Q: The target is a restriction endonuclease type IV Mrr domain-containing protein from the Bacteroidota/Chlorobiota group.

Its sequence is: MGRFNRNRITDFLNRSDNAQTADTKGEIFEDLVIYLFTRCQGVRLIERNILDDTGAREYDVALGNNRVLSPFDYLDPIIICECKNEAHAIGSDNVRDFHQKLRTSGANIGIIISSNGVSGQARGNNRQATTAIIDALTMDKIKIIVITRAEILALRTTDDLSNLIWEKYSKLILKRATG

The starting design, a 69-residue minibinder, is: SDEGLSPGQRARKRRLEREAKKAAREFLKANKRASAKYLGKNATAAGNRMFRKIMLPYVQKIERAIAKI

The predicted pose of the binder on its target:
């Protein structure tokens, strides 16, 4: 079981919050995400800032997942992450854009890491983000997990991260089944 | 919901939904048992891994059931 350095987590978040440009903010937030996941046995960075053939941004982070060694044997061998450093909660358009990227790449699961979270339980169009997640699972069998800043700040060990991902995954599947 | 479905299609959908809900109930029962056995007040990393290992087939059964709908 690995332990996270909580001062590093808060340092990443502070540096990202205070960065001069949106690109630098995003890069520092991606560094945090890479730190968290690569502390897990069997998880390695494959590539970041991935571009498609036109030079447009395709993904933020792709992680290699050795499903024999890692706590993530129920996830894909390549874990696609989208890192959102925006001030607003994740909305339905963020989810639907990510859903399309996952479908195009042939991925079965993806993780959005947000500096704020999913607005689905807050109010208004926030239900639309939650609906978009269920739609991806219903229409294309694509699982989308969202991890929030508050959840990142609560992490102490790699086992905490493993449990968090498991809870998100299992609750998504259960919610779809019970309606 | 059921709009745009034939009577036969609606019956099939409801049956598949019942199967998914049955799998969900099996998951919840297994979750209670496995939590009590492996997660106690002071769950270890090894206990958490065993818990997830035990529970994964139950989640996968739900996943297969909803895939048919």
């Amino acid at each position: 079981m690995g332990r996270f350095n909580r001062n590093r987590i808060t340092d990443f978040l502070n540096r990202s919050d205070n960065a001069q440009t949106a690109d630098t903010k995003g890069e520092i937030f991606e560094d945090l995400v890479i730190y968290l996941f690569t502390r897990c046995q069997g998880v390695r960075l494959i590539e970041r800032n991935i571009l498609d053939d036109t030079g447009a941004r395709e993904y933020d982070v792709a992680l290699g997942n050795n499903r024999v060694l890692s706590p993530f044997d129920y996830l894909d061998p390549i874990i696609i992450c989208e890192c959102k450093n925006e001030a607003h909660a994740i909305g339905s358009d963020n989810v639907r854009d990510f859903h399309q990227k996952l479908r195009t790449s042939g991925a079965n699961i993806g993780i959005i890491i947000s500096s704020n979270g999913v607005s689905g339980q807050a109010r208004g169009n926030n239900r639309q983000a939650t609906t978009a997640i269920i739609d991806a699972l219903t229409m294309d069998k694509i699982k989308i997990i969202v991890i929030t800043r508050a959840e990142i700040l609560a992490l102490r060990t790699t086992d905490d991260l493993s449990n968090l991902i498991w809870e998100k995954y299992s609750k998504l599947i259960l919610k779809r089944a019970t309606g | 919901s059921d709009e745009g479905l034939s009577p036969g299609q609606r019956a099939r959908k409801r049956r598949l939904e019942r199967e998914a809900k049955k799998a969900a109930r099996e998951f919840l029962k297994a979750n209670k048992r496995a939590s009590a056995k492996y997660l106690g007040k002071n769950a270890t990393a090894a206990g958490n891994r065993m818990f997830r290992k035990i529970m994964l087939p139950y989640v996968q059964k739900i996943e297969r059931a909803i895939a048919k709908i």

Where is the site?

A: It is a mostly helical surface toward the target's C-terminus, with nearby loop and strand residues. Structures and effects on binding are all informed guesses from a prediction model, not measurements.

Q: Round 1 makes the binder mutation Glu63→Lys, in its second helix. What happens?

A: Glu63 forms a salt bridge with target Lys143, hydrogen-bonds to Tyr169 and rests against Ile173. The mutation is expected to hurt badly. No reliable pose emerges, probably because a positive charge now faces Lys143. The starting design remains the current lead.

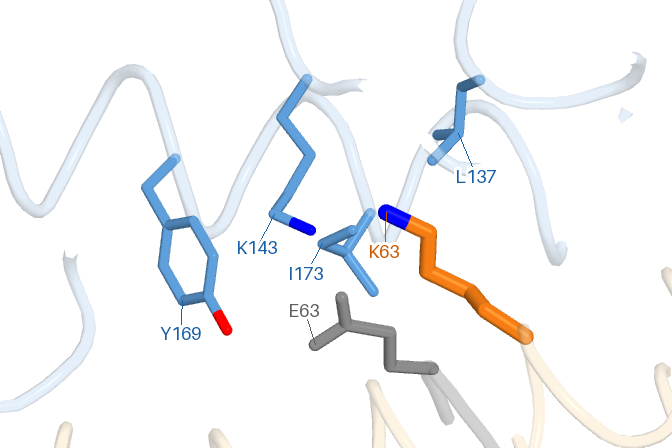
Glu63→Lys overlaid on the earlier pose, with the old side chain gray, the new one orange, and target Leu137, Lys143, Tyr169 and Ile173 blue. Dashes in these pictures mark polar contacts in a single prediction; the text counts only contacts that most of the models share.

Q: What about Ile66→Ala in round 2?

A: Ile66, a turn further along, nestles against target Leu137, Arg176 and Ala177. Alanine is expected to hurt and is dropped. The binder's placement becomes uncertain, perhaps because a methyl group cannot cover that patch.

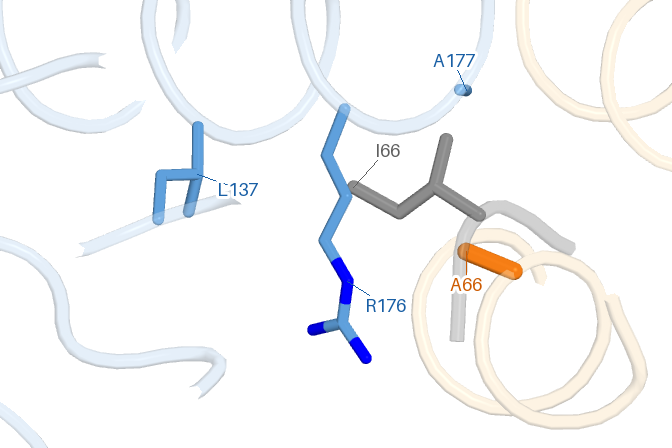
Ile66→Ala beside target Leu137, Arg176 and Ala177.

Q: And Ile66→Met in round 3?

A: Replacing the same isoleucine with methionine is expected to hurt severely, so Ile66 stays. Again there is no dependable pose. Being hydrophobic seems insufficient here, and isoleucine's branched shape may matter.

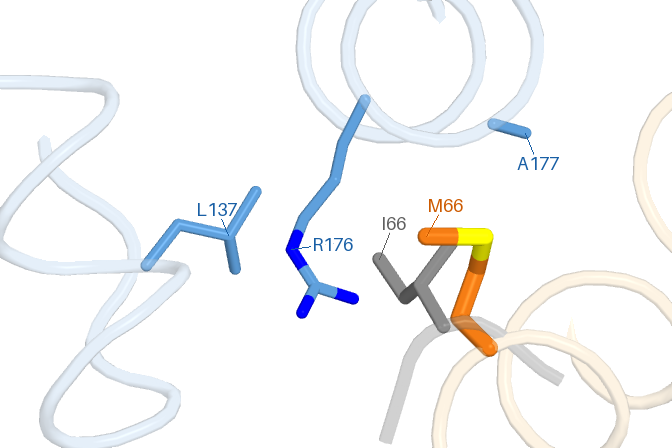
Ile66→Met beside target Leu137, Arg176 and Ala177.

Q: Round 4 combines Asn48→Arg/Lys68→Met. How does the pair fare?

A: Both sit in the second helix, where Asn48 touches and hydrogen-bonds to target Asp159, while Lys68 has no consistent partner. Together they are expected to help greatly, and this becomes the current lead. Arg48 forms salt bridges with target Asp159 and Asp160, while Met68 stays unengaged. Binder Ala45 also gains contact with Asp159, and binder Arg52 with target Ser162 and Asn163. Charge pairing is a plausible cause, though neither mutation is tested alone.

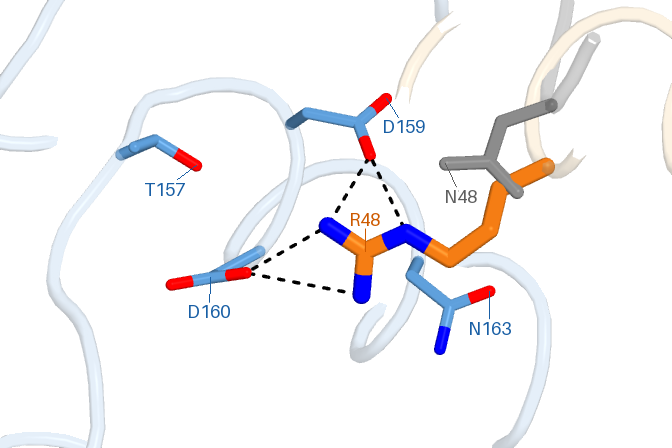
Asn48→Arg with target Thr157, Asp159, Asp160 and Asn163.

Q: What does Ala67→Phe do in round 5?

A: Ala67, near the second helix's end, touches target Lys141 and makes a backbone hydrogen bond to it. Phenylalanine is expected to hurt considerably and is not kept. The pose is unresolved, possibly because the ring is hard to accommodate.

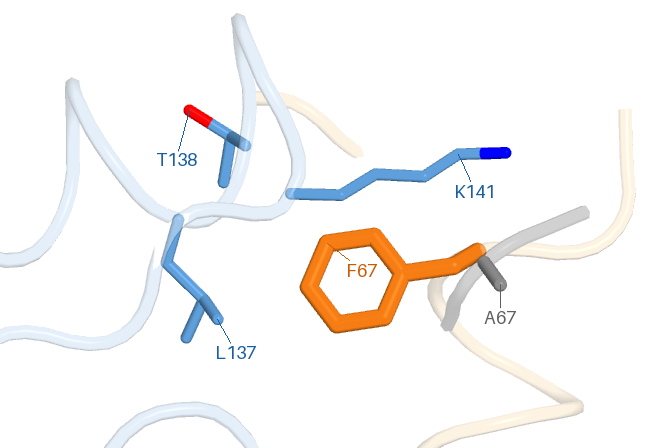
Ala67→Phe with target Leu137, Thr138 and Lys141.

Q: Round 6 moves to the binder's first helix. What comes of Pro7→Asp?

A: Pro7 has no lasting contact with the target. The swap is expected to hurt badly, so proline stays. Aspartate has no such contact either, leaving the result unexplained by the interface.

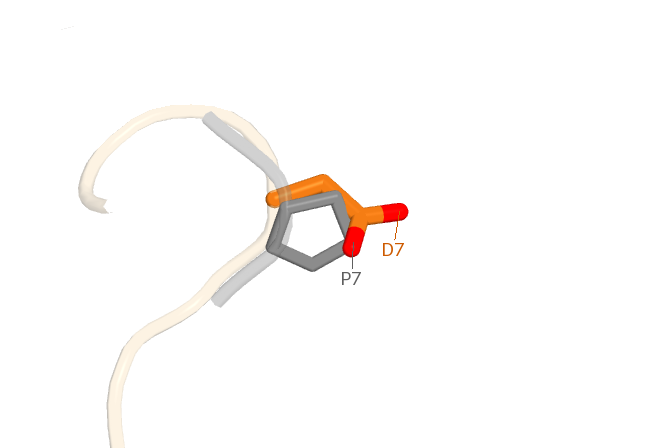
Pro7→Asp, with no target residue close enough to draw.

Q: How about Leu56→Pro in round 7?

A: Leu56 lies within the second helix, against target Tyr74 and Trp166. Proline is expected to hurt a great deal and is discarded. No trustworthy pose remains. Lacking a backbone amide hydrogen, proline probably disrupts the helix as well as removing leucine's fit against the aromatic rings.

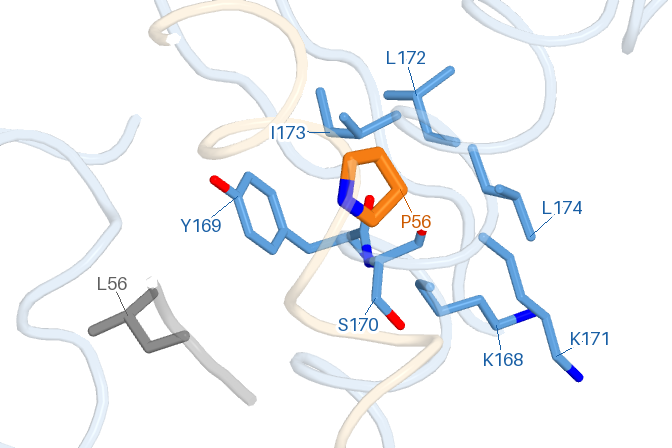
Leu56→Pro overlaid on the earlier pose, with target Lys168 through Leu174.

Q: Round 8 brings Arg52→Thr/Glu63→Asp. What is the outlook?

A: Arg52, also in the second helix, forms a salt bridge with target Asp159 and touches Ser162, Asn163 and Trp166. Glu63 engages target Lys143, Tyr169 and Ile173. The pair is expected to hurt sharply, and neither carries forward. The binder cannot be placed reliably. Both shorter side chains may fall short of their partners, but their effects cannot be separated.

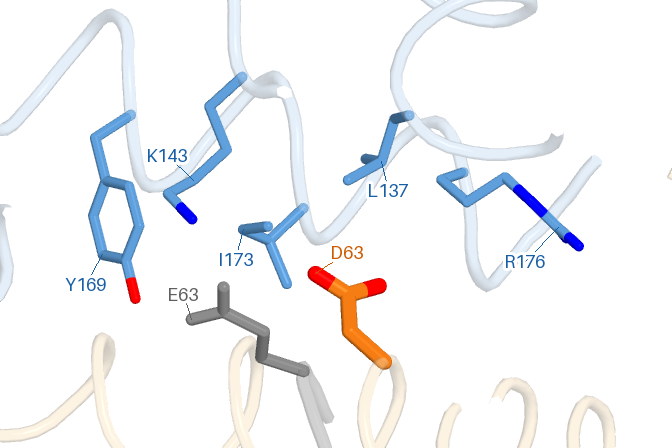
Glu63→Asp overlaid on the earlier pose, near target Lys143, Tyr169 and Ile173.

Q: And Phe27→Tyr in round 9?

A: Phe27 reaches from the first helix to target Leu174. Tyrosine is expected to help, and it joins the current lead. Its ring keeps the same contact, and the added hydroxyl shows no new target partner, so the contacts do not explain the gain.

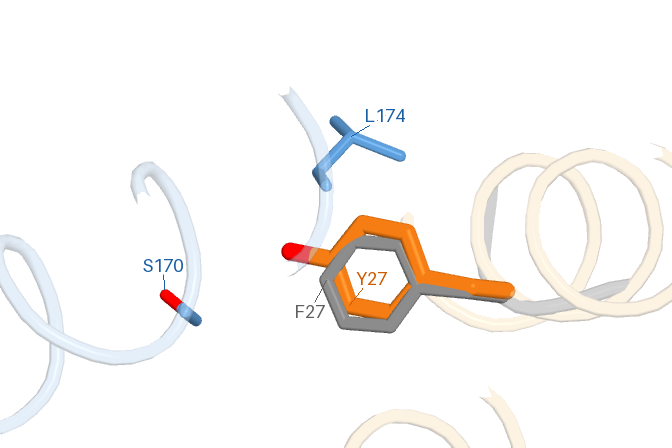
Phe27→Tyr with target Ser170 and Leu174.

Q: Round 10 tries Ala67→Phe on this lead. What happens?

A: Ala67 still touches target Lys141. The mutation is again expected to hurt, though less than before, and alanine stays. This time the ring settles against target Leu137 and Lys141, while binder Arg52 loses a hydrogen bond to target Asn163. Fitting the ring may shift the helix at a cost elsewhere.

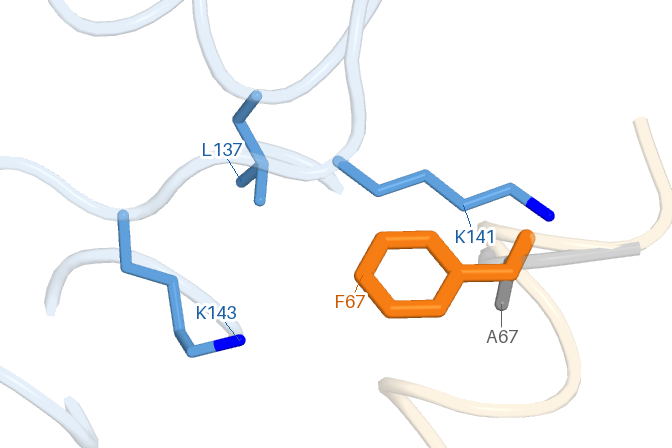
Ala67→Phe with target Leu137, Lys141 and Lys143.

Q: What of Ala65→Val in round 11?

A: Ala65 sits in the second helix without a regular target partner. Valine is expected to help and enters the current lead. It makes no persistent target contact either, so the reason is unclear.

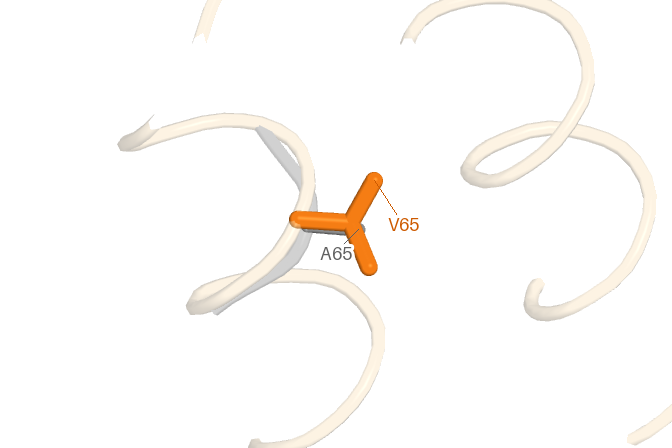
Ala65→Val, with no target residue near enough to show.

Q: Round 12 is Arg48→Glu. How does it go?

A: Arg48 pairs with target Asp159 and Asp160 and leans on Asn163. Reversing its charge is expected to hurt, so arginine remains. The binder adopts a different pose in which Glu48 has no stable contact, plausibly because the aspartates repel it.

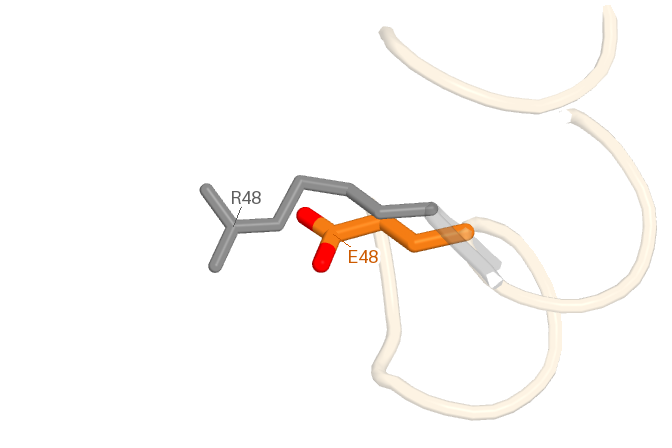
Arg48→Glu with the old binder overlaid on the new pose and no target residue close enough to draw.

Q: What follows from Ala45→Asn in round 13?

A: Ala45, a helical turn before Arg48, touches target Asp159. Asparagine is expected to hurt heavily and is dropped. It still touches Asp159, and binder Arg49 gains a salt bridge there, but Arg48 loses its bridges to Asp159 and Asp160. The larger side chain may disturb that charge network.

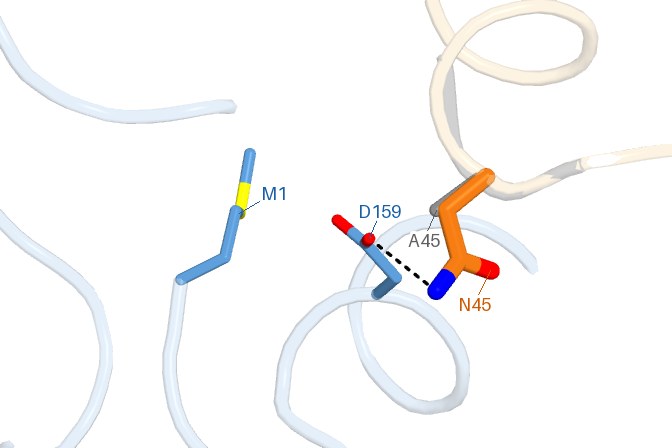
Ala45→Asn with target Met1 and Asp159.

Q: And Glu63→Arg in round 14?

A: Glu63 retains its salt bridge to target Lys143, its hydrogen bond to Tyr169 and its contact with Ile173. Arginine is expected to hurt badly, leaving the current lead unchanged. As with lysine, no convincing pose appears, which suggests repulsion from Lys143.

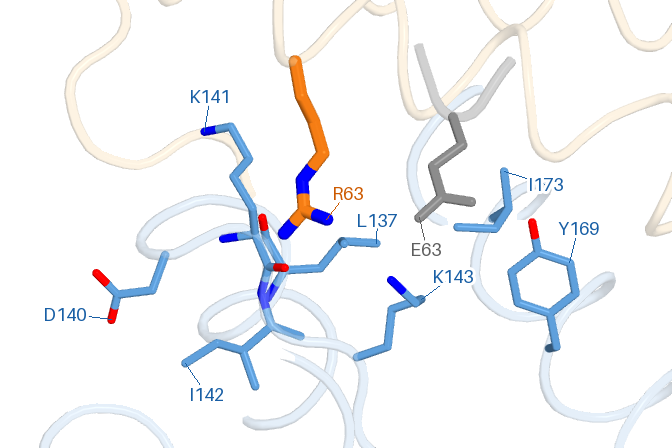
Glu63→Arg overlaid on the earlier pose, near target Lys141, Lys143, Tyr169 and Ile173.

Q: How does Gly47→Asp fare in round 15?

A: Gly47, in the second helix, has no sustained target contact. Aspartate is expected to make little difference and is not adopted. It finds no partner, and binder Arg48 loses its contact with target Asn163, apparently at little cost.

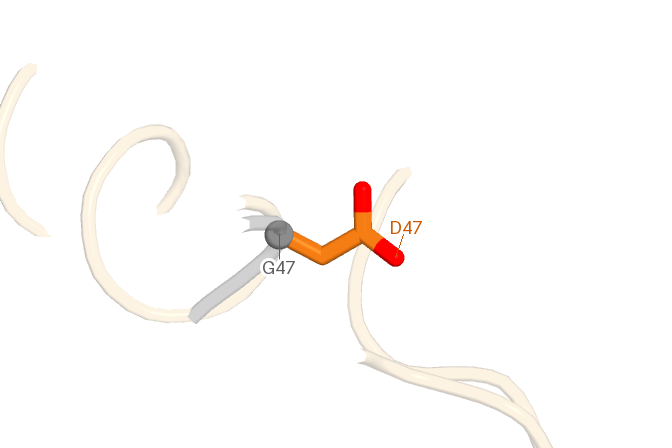
Gly47→Asp, with no target residue within drawing range.

Q: What about Ala67→Asp in round 16?

A: Ala67 rests against target Lys141. The mutation is expected neither to help nor to hurt appreciably, so alanine stays. Asp67 keeps that contact and adds a backbone hydrogen bond, but no salt bridge, while binder Ile66 loses touch with target Leu137. These changes may offset each other.

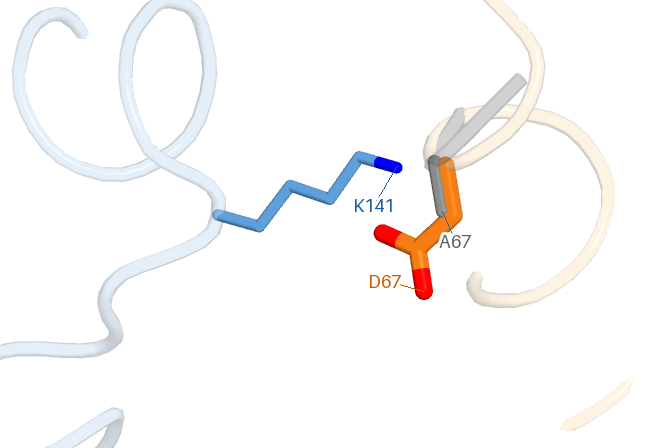
Ala67→Asp beside target Lys141.

Q: Which design is best overall?

A: It is the one carrying Phe27→Tyr/Asn48→Arg/Ala65→Val/Lys68→Met. Together these are expected to help greatly relative to the start, and the interface is predicted with confidence.

Its sequence is: SDEGLSPGQRARKRRLEREAKKAAREYLKANKRASAKYLGKNATAAGRRMFRKIMLPYVQKIERVIAMI

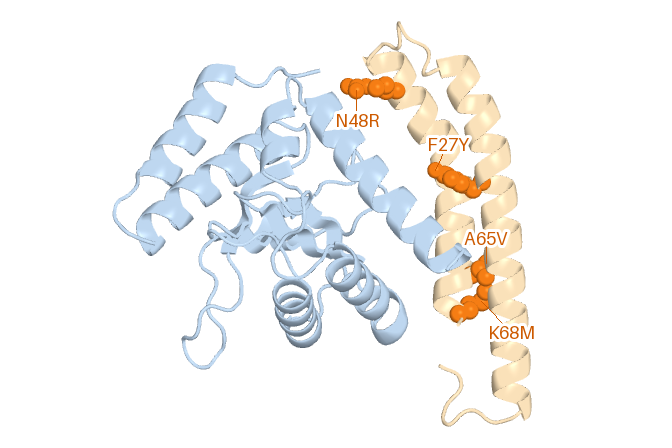
The whole final complex, with the target pale blue, the binder pale orange and side chains that differ from the start as orange spheres.

Q: What does this target want from a binder?

A: The predictions favor a helix with a hydrophobic face and matching charges on either side. Binder Met55, Leu56, Val59 and Ile62 cover the target surface around Tyr74, Trp166, Tyr169 and Ile173. Ile66 extends that face toward target Leu137, Arg176 and Ala177, and is preferred over alanine or methionine. From the first helix, Ala20 meets target Ala177, and position 27 meets Leu174, with tyrosine favored over phenylalanine.

For charge, they favor binder Arg48 and Arg52 at the target's acidic Asp159 and Asp160 patch, and Glu63 opposite target Lys143 and Tyr169. They disfavor positive charge at binder position 63, glutamate at 48, asparagine at 45, a bulky ring at 67 and proline at 56. Away from the interface, Pro7 is favored over aspartate and Val65 over alanine, so a position without target contacts cannot be assumed free to change.